The surface this binder covers is a short stretch of β-strand with helices on either side, on a putative MADS-box transcription factor from Asteroideae. The binder, a 65-residue miniprotein, pairs its fourth strand with the target's strand, while its other strands and its helix rest against the flanking helices.

Target sequence: MSNDAYLNNMAQFLIQIELKYIEDVQRRRVCFSKRRSGLMKKAQELAVLCNAEIGVIVFSATGKLYEFASSSIQQIIRRYITSTGAWPDDASRLLAQRAEEVRNLKRDVARLESENRSLKEALERAVSDNQRIIYNNSNMETELTLRPPSWNVALLK

Starting binder: SRRARRRRLPGGVVEFVFPSLGLRIPAFPSPNGRVVLFIIWRLDDDVDDDDVLDALSAALASFFS

Folding the sequences together gives this model.
């Protein structure tokens, strides 16, 4: 077997491995959403069946967080920390993510409240200005009305 | 088929350890008398959702035994 034939066969083999890897990545994305939803639904059913509180936190391959709790995930974690005197590594990451999410939401609420206030003030000014414009245009429309159409002159008679 | 190991932690927490799955499930009583279970799962190809559900069910059964 020549070196060229060997290298070509190796290149074809490597291409097939890469294509299979790409297919597996796409399949994992589809499977993740389905498996996550299935887990959370069945954990809810298990919590009801056994009269238990179940907290489930799932991290995706990209680090995205999904959670379910039959009660409050924050209270479940707080009780764990209070009882053991320690933070588990995953719980520390969860609480940091939660704190960041709360900060982001508070910032968004403050921004939206400020924007709402500004829009209300702008609307109040526009209404006031429009009332002045209507009054001024009523006087100006009387004096500076475009030449009335012939049908308008007939109506006045 | 997956056996849980019990580990006692401070404050009345019982941790169910599933070494073949790499899962740890702390369990503790709540003030209302219900049991609380908590799991953090990193989704990967080696442990699927059915394995996680089996571990949760086994931990509940063991806690009440």
């Amino acid at each position: 077997m020549s070196n060229d034939a060997y290298l070509n066969n190796m290149a074809q083999f490597l291409i097939q491995i890469e294509l299979k890897y790409i297919e597996d990545v796409q399949r994992r994305r589809v499977c993740f959403s389905k498996r996550r939803s299935g887990l959370m639904k069945k954990a809810q059913e298990l919590a009801v069946l056994c009269n238990a509180e179940i907290g489930v936190i799932v991290f995706s391959a990209t680090g995205k967080l999904y959670e379910f709790a039959s009660s409050s995930i924050q209270q479940i974690i707080r009780r764990y920390i209070t009882s053991t005197g320690a933070w588990p590594d995953d719980a520390s990451r969860l609480l940091a993510q939660r704190a960041e999410e709360v900060r982001n939401l508070k910032r968004d609420v403050a921004r939206l409240e400020s924007e709402n206030r500004s829009l209300k003030e702008a609307l109040e000014r526009a209404v006031s200005d429009n009332q002045r414009i209507i009054y001024n245009n009523s006087n100006m429309e009387t004096e500076l009305t475009l030449r009335p159409p012939s049908w308008n002159v007939a109506l006045l008679k | 088929s997956r056996r849980a190991r019990r580990r006692r932690l401070p404050g009345g927490v019982v941790e169910f350890v599933f070494p073949s799955l790499g899962l740890r499930i702390p369990a503790f009583p709540s003030p209302n008398g219900r049991v609380v279970l908590f799991i953090i799962w990193r989704l990967d190809d080696d442990v699927d959702d059915d394995d996680v559900l089996d571990a949760l069910s086994a931990a509940l059964a063991s806690f009440f035994s």

All structures and outcomes here come from computational predictions of the interface, and none is measured. Each design makes replacements in the incumbent, meaning the best binder so far.

## Design 1: position 31

The replacement is P to V at position 31, a loop proline that just grazes target R79. With valine, the binder is predicted to hold the target far less firmly, and the starting binder stays. No reliable bound structure emerges. Proline restricts the backbone, so it may matter mainly for the shape of the loop.

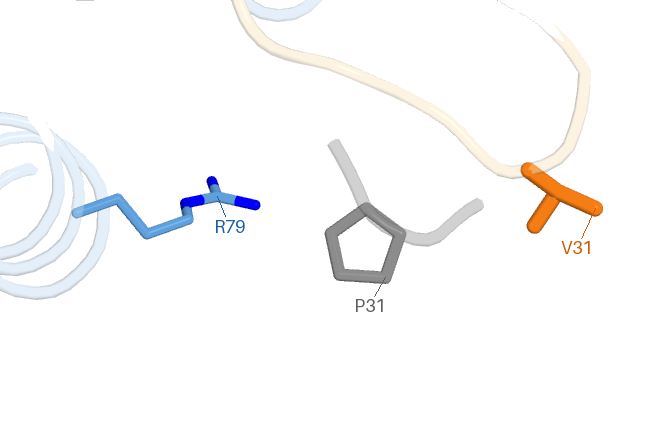
P to V at position 31, overlaid on the earlier pose near target R79, with the old side chain gray, the new one orange and target residues blue. In every panel, a dashed line is a polar contact in that particular model; the description keeps to bonds found in a majority of the models.

## Design 2: positions 45, 56 and 60

This design combines D to E at position 45, L to Y at position 56 and L to F at position 60. Binder D45 brushes target R28, binder L56 brushes target L46 and I54, and binder L60 rests on target L46 and C50. The variant is modelled as engaging the target far less strongly than the incumbent and is dropped. Its placement is uncertain. Two aromatic rings might crowd the helix face, but no replacement is isolated.

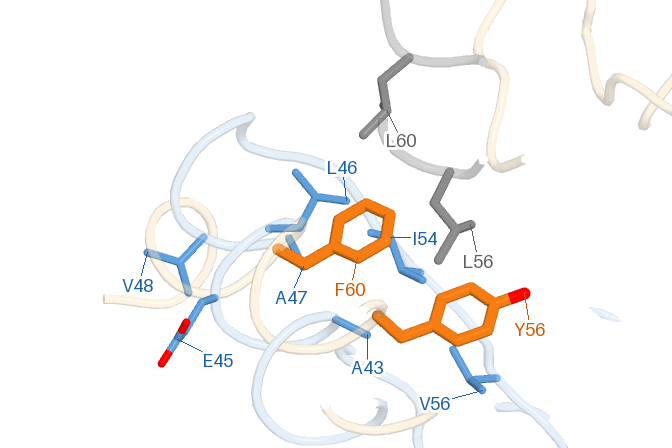
L to F at position 60 and L to Y at position 56, overlaid on the earlier pose near target A43, L46 and I54.

## Design 3: positions 34, 43 and 47

The replacements are R to Y at position 34, L to E at position 43 and V to L at position 47. Binder R34 lies against target N51 and E53, binder L43 contacts target F32 and the F59 backbone, and binder V47 has no lasting partner. Relative to the incumbent, the set greatly weakens the predicted association and is discarded. Without a dependable structure, the cause stays open.

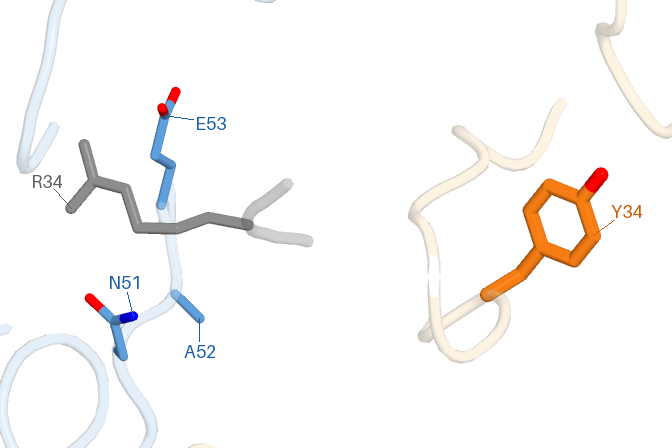
R to Y at position 34, overlaid on the earlier pose near target N51, A52 and E53.

## Design 4: position 48

D to W at position 48 changes a loop residue that skims target R35. Predicted affinity is about level with the incumbent's, so aspartate stays. The tryptophan leans on target R35 and makes a backbone hydrogen bond with target V30. The binder shifts, reaching target A11, L14 and I15 while giving up contacts at target L39, K42 and G55. The gains and losses plausibly cancel.

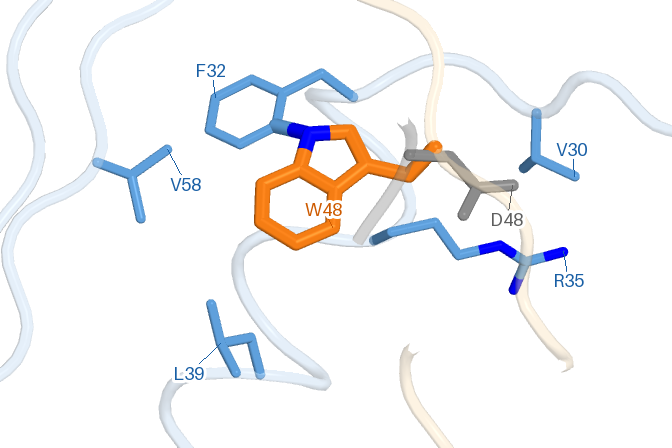
D to W at position 48 near target V30, F32 and R35, with the old binder overlaid on the new pose.

## Design 5: position 60

L to P at position 60 replaces the helix leucine that sits on target L46 and C50. This is expected to leave the binder far less able to bind, and it is not kept. The complex cannot be modelled with confidence. Proline lacks both leucine's reach and the amide hydrogen a helix needs, so packing and helix may both suffer.

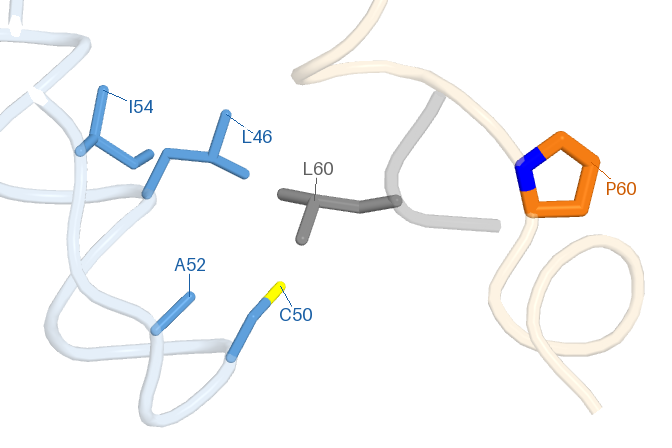
L to P at position 60, overlaid on the earlier pose near target L46 and C50.

## Design 6: positions 34, 35 and 44

Here R to Y at position 34 joins V to A at position 35 and D to L at position 44. Binder R34 touches target N51 and E53, binder V35 pairs with the backbone of target E53, and binder D44 has no consistent contact. The combination appears highly detrimental to predicted binding and is dropped, with no trustworthy pose to inspect. Binder Y34, shared with design 3, is a suspect but is never tested alone.

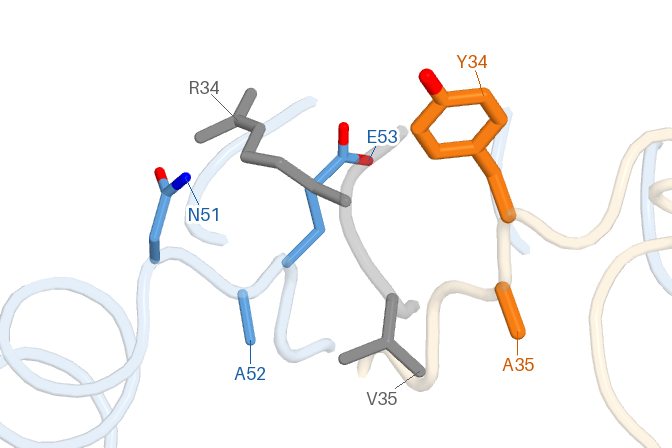
R to Y at position 34 and V to A at position 35, overlaid on the earlier pose near target N51, A52 and E53.

## Design 7: positions 43, 47 and 60

This design makes L to G at position 43, V to A at position 47 and L to N at position 60. The first leucine covers target F32, the second covers target L46 and C50, and the valine has no regular partner. With these replacements, the binder is predicted to hold the target much less firmly, so the incumbent stands. No clear binding mode emerges, though losing nonpolar surface at two separate patches is a plausible cause.

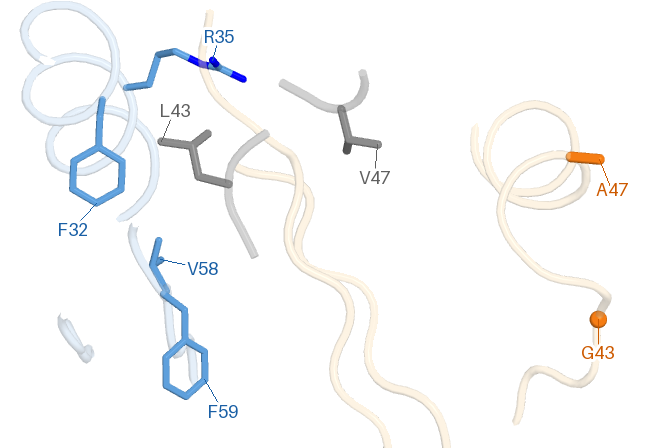
L to G at position 43 and V to A at position 47, overlaid on the earlier pose near target F32, R35 and F59.

## Design 8: position 49

D to Y at position 49 replaces a helix aspartate that forms a salt bridge with target R35. The variant is predicted to engage the target more strongly and becomes the incumbent. The tyrosine lies against target R35, G38 and L39, hydrogen bonding to the backbone of the last two. Glycine leaves room on a helix surface, and filling it with a ring probably outweighs the lost salt bridge. Elsewhere some packing is lost, while binder R24 and S30 gain hydrogen bonds to target P88 and R79, respectively.

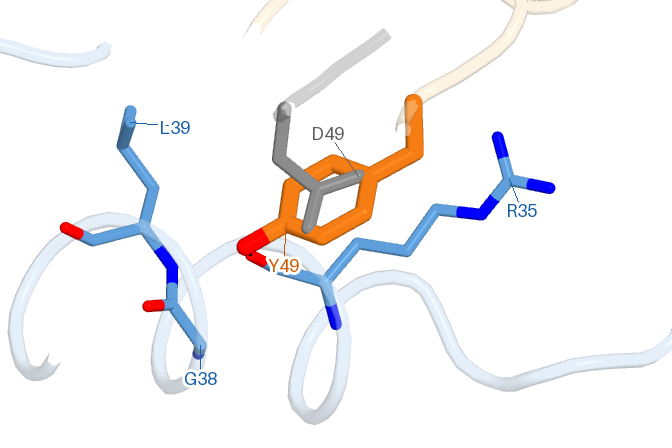
D to Y at position 49, with target R35, G38 and L39.

## Design 9: positions 9, 38 and 49

The replacements are L to M at position 9, F to I at position 38 and Y to F at position 49. Binder L9 touches target T84, binder F38 sits among target I57, I76, I77 and P88, and binder Y49 covers target G38 and its neighbours. The set leaves the predicted association essentially unaltered and is not adopted. The methionine makes no steady contact, the isoleucine meets target I76 and Y80, and binder R24 gains a salt bridge with target D89. Binder F49 keeps the packing without the hydrogen bonds, suggesting that the ring matters most, though other changes could be compensating.

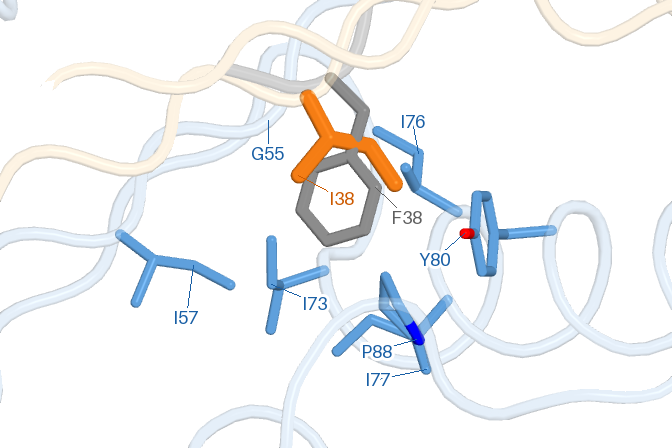
F to I at position 38, with target I57, I76 and Y80.

## Design 10: positions 15, 28 and 49

E to P at position 15 comes with F to W at position 28 and Y to F at position 49. Binder E15 grazes target Y80, binder F28 rests on target R79 and Y80, and binder Y49 lies over target G38. Computed affinity falls far below the incumbent's, and the design is dropped without a reliable structure. Since design 9 tolerates F49, suspicion falls on the proline within a strand or the bulkier tryptophan.

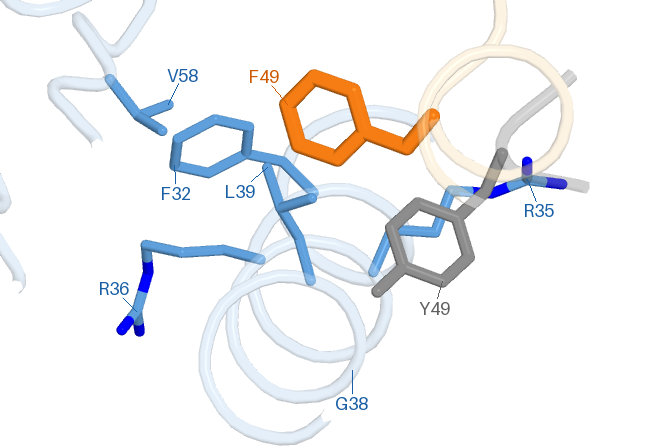
Y to F at position 49, with target R35, G38 and L39.

## Design 11: position 40

I to T at position 40 alters a fourth-strand residue lying against target D89. The variant is expected to be less able to bind, so isoleucine stays. Threonine only skims target I57, and the contacts of binder S30 with target R79 and binder R34 with target E53 disappear. Both side chains suit a strand, which points to isoleucine's larger nonpolar surface as the likely difference.

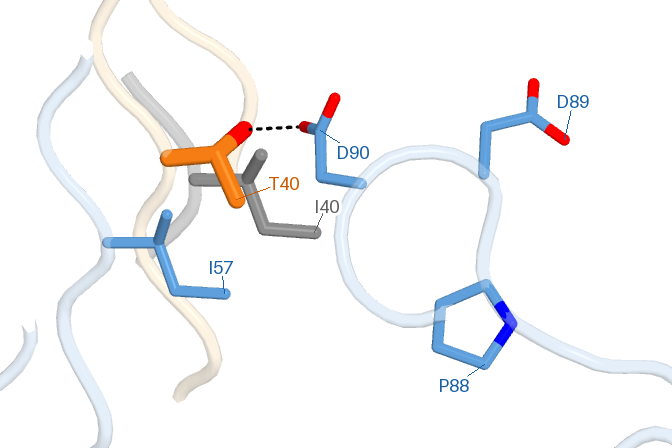
I to T at position 40, with target I57, P88 and D89.

## Design 12: position 47

V to L at position 47 lengthens a loop residue whose backbone hydrogen bonds to target R35. The replacement appears detrimental to predicted binding and is not kept. That bond survives, but the binder shifts and its S30 lets go of target R79. The local contacts do not explain the result.

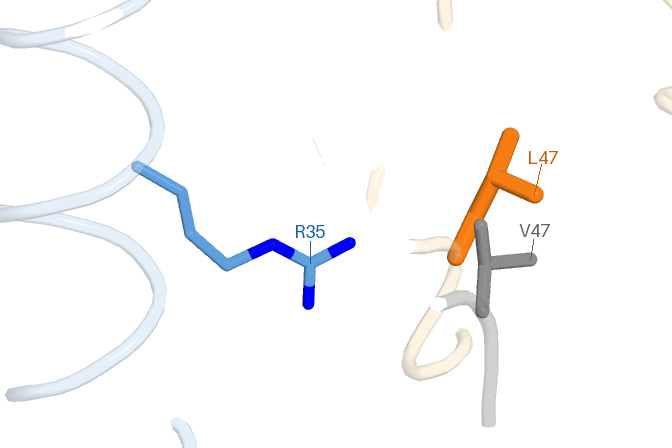
V to L at position 47, with target R35.

## Design 13: positions 34, 36 and 41

The fourth strand receives R to Q at position 34, V to F at position 36 and W to I at position 41. Binder R34 contacts target A52 and E53, binder V36 meets target E53 and I76, and binder W41 covers target L39 and V58. With these, the binder is predicted to hold the target far less firmly, and the incumbent remains. No convincing pose is found. Crowding at 36 or a cavity at 41 could be responsible, but the effects cannot be separated.

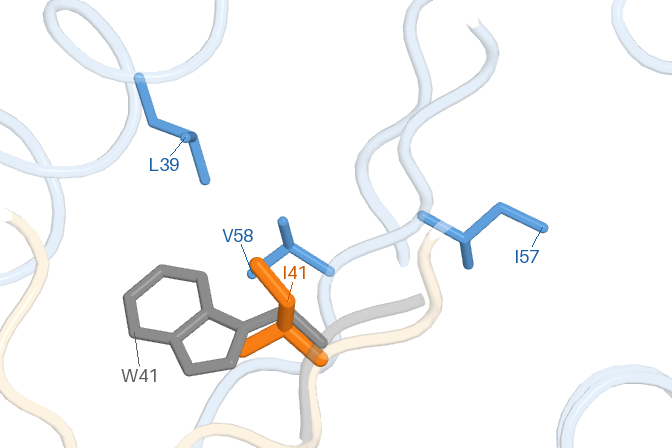
W to I at position 41, with target L39, I57 and V58.

## Design 14: positions 11, 30 and 38

This design makes G to Y at position 11, S to Q at position 30 and F to M at position 38. Binder G11 brushes target S83, binder S30 hydrogen bonds to target R79, and binder F38 occupies the patch around target I57 and I76. The variant is modelled as engaging far less strongly and is discarded. The tyrosine finds no stable partner, the glutamine loses the hydrogen bond, and the methionine contacts target G55, I73 and I77. Binder V13 and F28 also lose packing on target T84 and R79, so the sheet may sit less well on that helix.

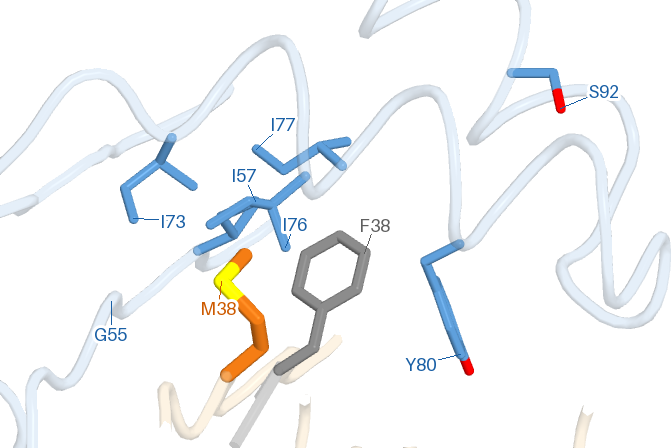
F to M at position 38, with target G55, I73 and I77.

## Design 15: position 60

L to V at position 60 shortens the side chain resting on target L46. Relative to the incumbent, this greatly weakens the predicted association, so leucine stays. Valine touches target C50 instead, and the hydrogen bonds from binder R24 and S30 vanish. Like proline, valine has less reach and suits a helix less well than leucine, which may explain both results.

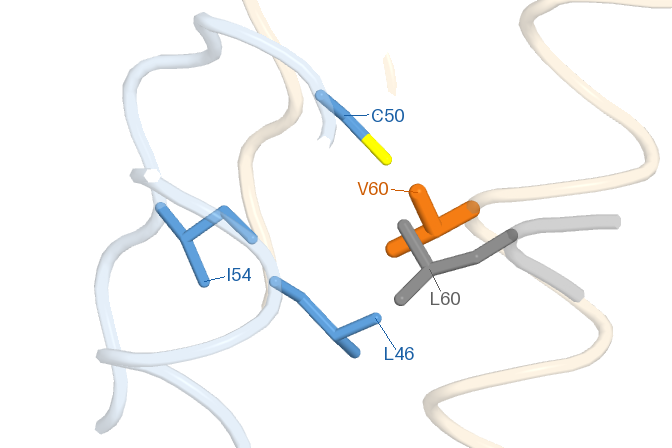
L to V at position 60, with target L46, C50 and I54.

## Design 16: positions 37, 38 and 43

The replacements are L to F at position 37, F to L at position 38 and L to E at position 43. Binder L37 pairs with the backbone of target E53 and G55, binder F38 sits in the target's isoleucine patch, and binder L43 contacts target F32 and F59. Predicted affinity improves, and all three pass into the new incumbent.

The backbone pairing persists. The phenylalanine adds packing on target A52, and the leucine fits against target G55, I57, I76 and P88. The glutamate lies along target F32, V58 and S60 and forms a salt bridge with target R36. That charge pair is an attractive explanation, but no replacement is isolated, and the same glutamate is present in design 3.

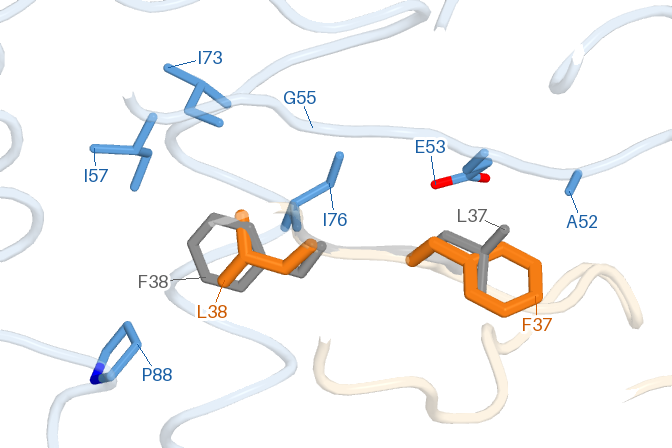
F to L at position 38 and L to F at position 37, with target A52, G55, I57 and I76.

## Design 17: position 35

V to P at position 35 changes a residue whose backbone bonds to target E53. The variant is expected to be about as able to bind, and valine is retained. Proline keeps the bond and touches target A52, while binder N32 loses a hydrogen bond to target E53. Presumably this position pairs through its carbonyl, which proline still offers.

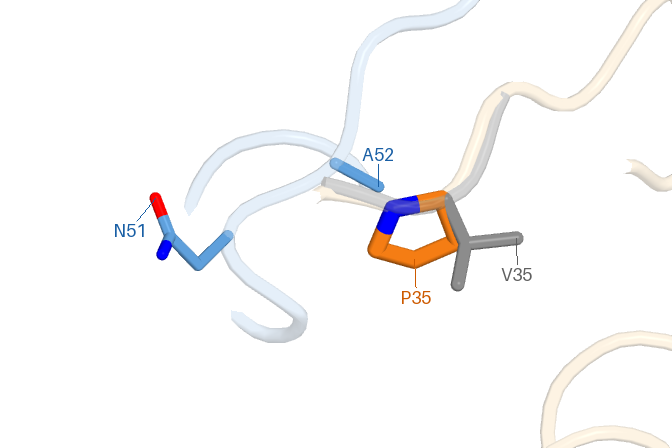
V to P at position 35, with target N51 and A52.

## Design 18: position 40

I to T at position 40 returns in the current incumbent, where isoleucine still leans on target D89. It again appears detrimental to predicted binding and is dropped. This time threonine contacts target I57 and D89 and hydrogen bonds to the latter, while packing at target F32, R36 and T84 thins elsewhere. The added polar bond seemingly does not make up for the smaller nonpolar surface.

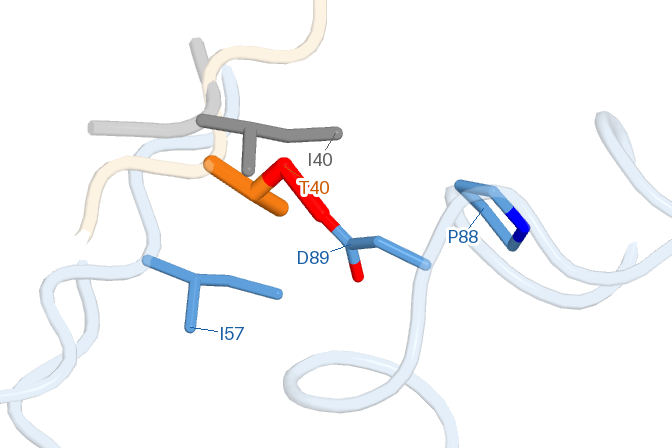
I to T at position 40, with target I57, P88 and D89.

## What this target wants

The best binder overall is design 16, predicted to bind far better than the start. It carries D to Y at position 49, L to F at position 37, F to L at position 38 and L to E at position 43.

Final binder: SRRARRRRLPGGVVEFVFPSLGLRIPAFPSPNGRVVFLIIWREDDDVDYDDVLDALSAALASFFS

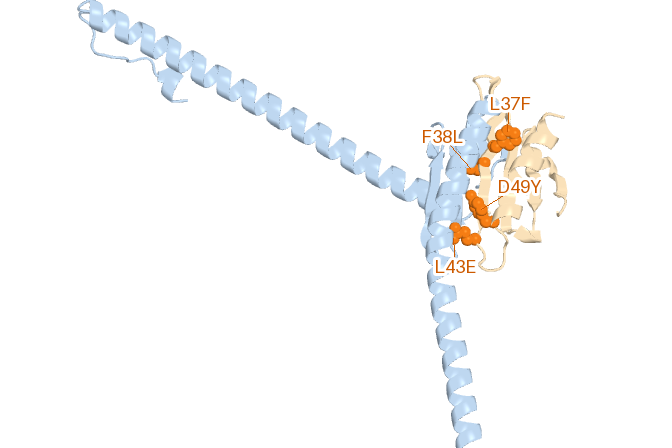
The final complex, with the target pale blue, the binder pale orange and the side chains that differ from the start as orange spheres.

The predictions favor a binder built around strand pairing, with the backbone of positions 35, 37, 39, 41 and 43 bonded to target E53, G55, I57 and F59. Along that strand they favor a nonpolar residue at 38 facing target I57 and I76, and isoleucine over threonine at 40. The best design also keeps W41 against target L39 and V58, and uses F28 and S30 to meet target R79, though none of these is tested alone.

On the binder's helix, the predictions favor an aromatic ring at 49 over target G38 and leucine at 60 against target L46, with single replacements supporting both. Glutamate at 43, beside target R36, is favored in the company of binder F37 and L38.

They argue against proline or valine at 60, threonine at 40 and leucine at 47, and less certainly against tyrosine at 34. They also favor keeping binder P31, a reminder that a residue with little target contact can still matter a great deal.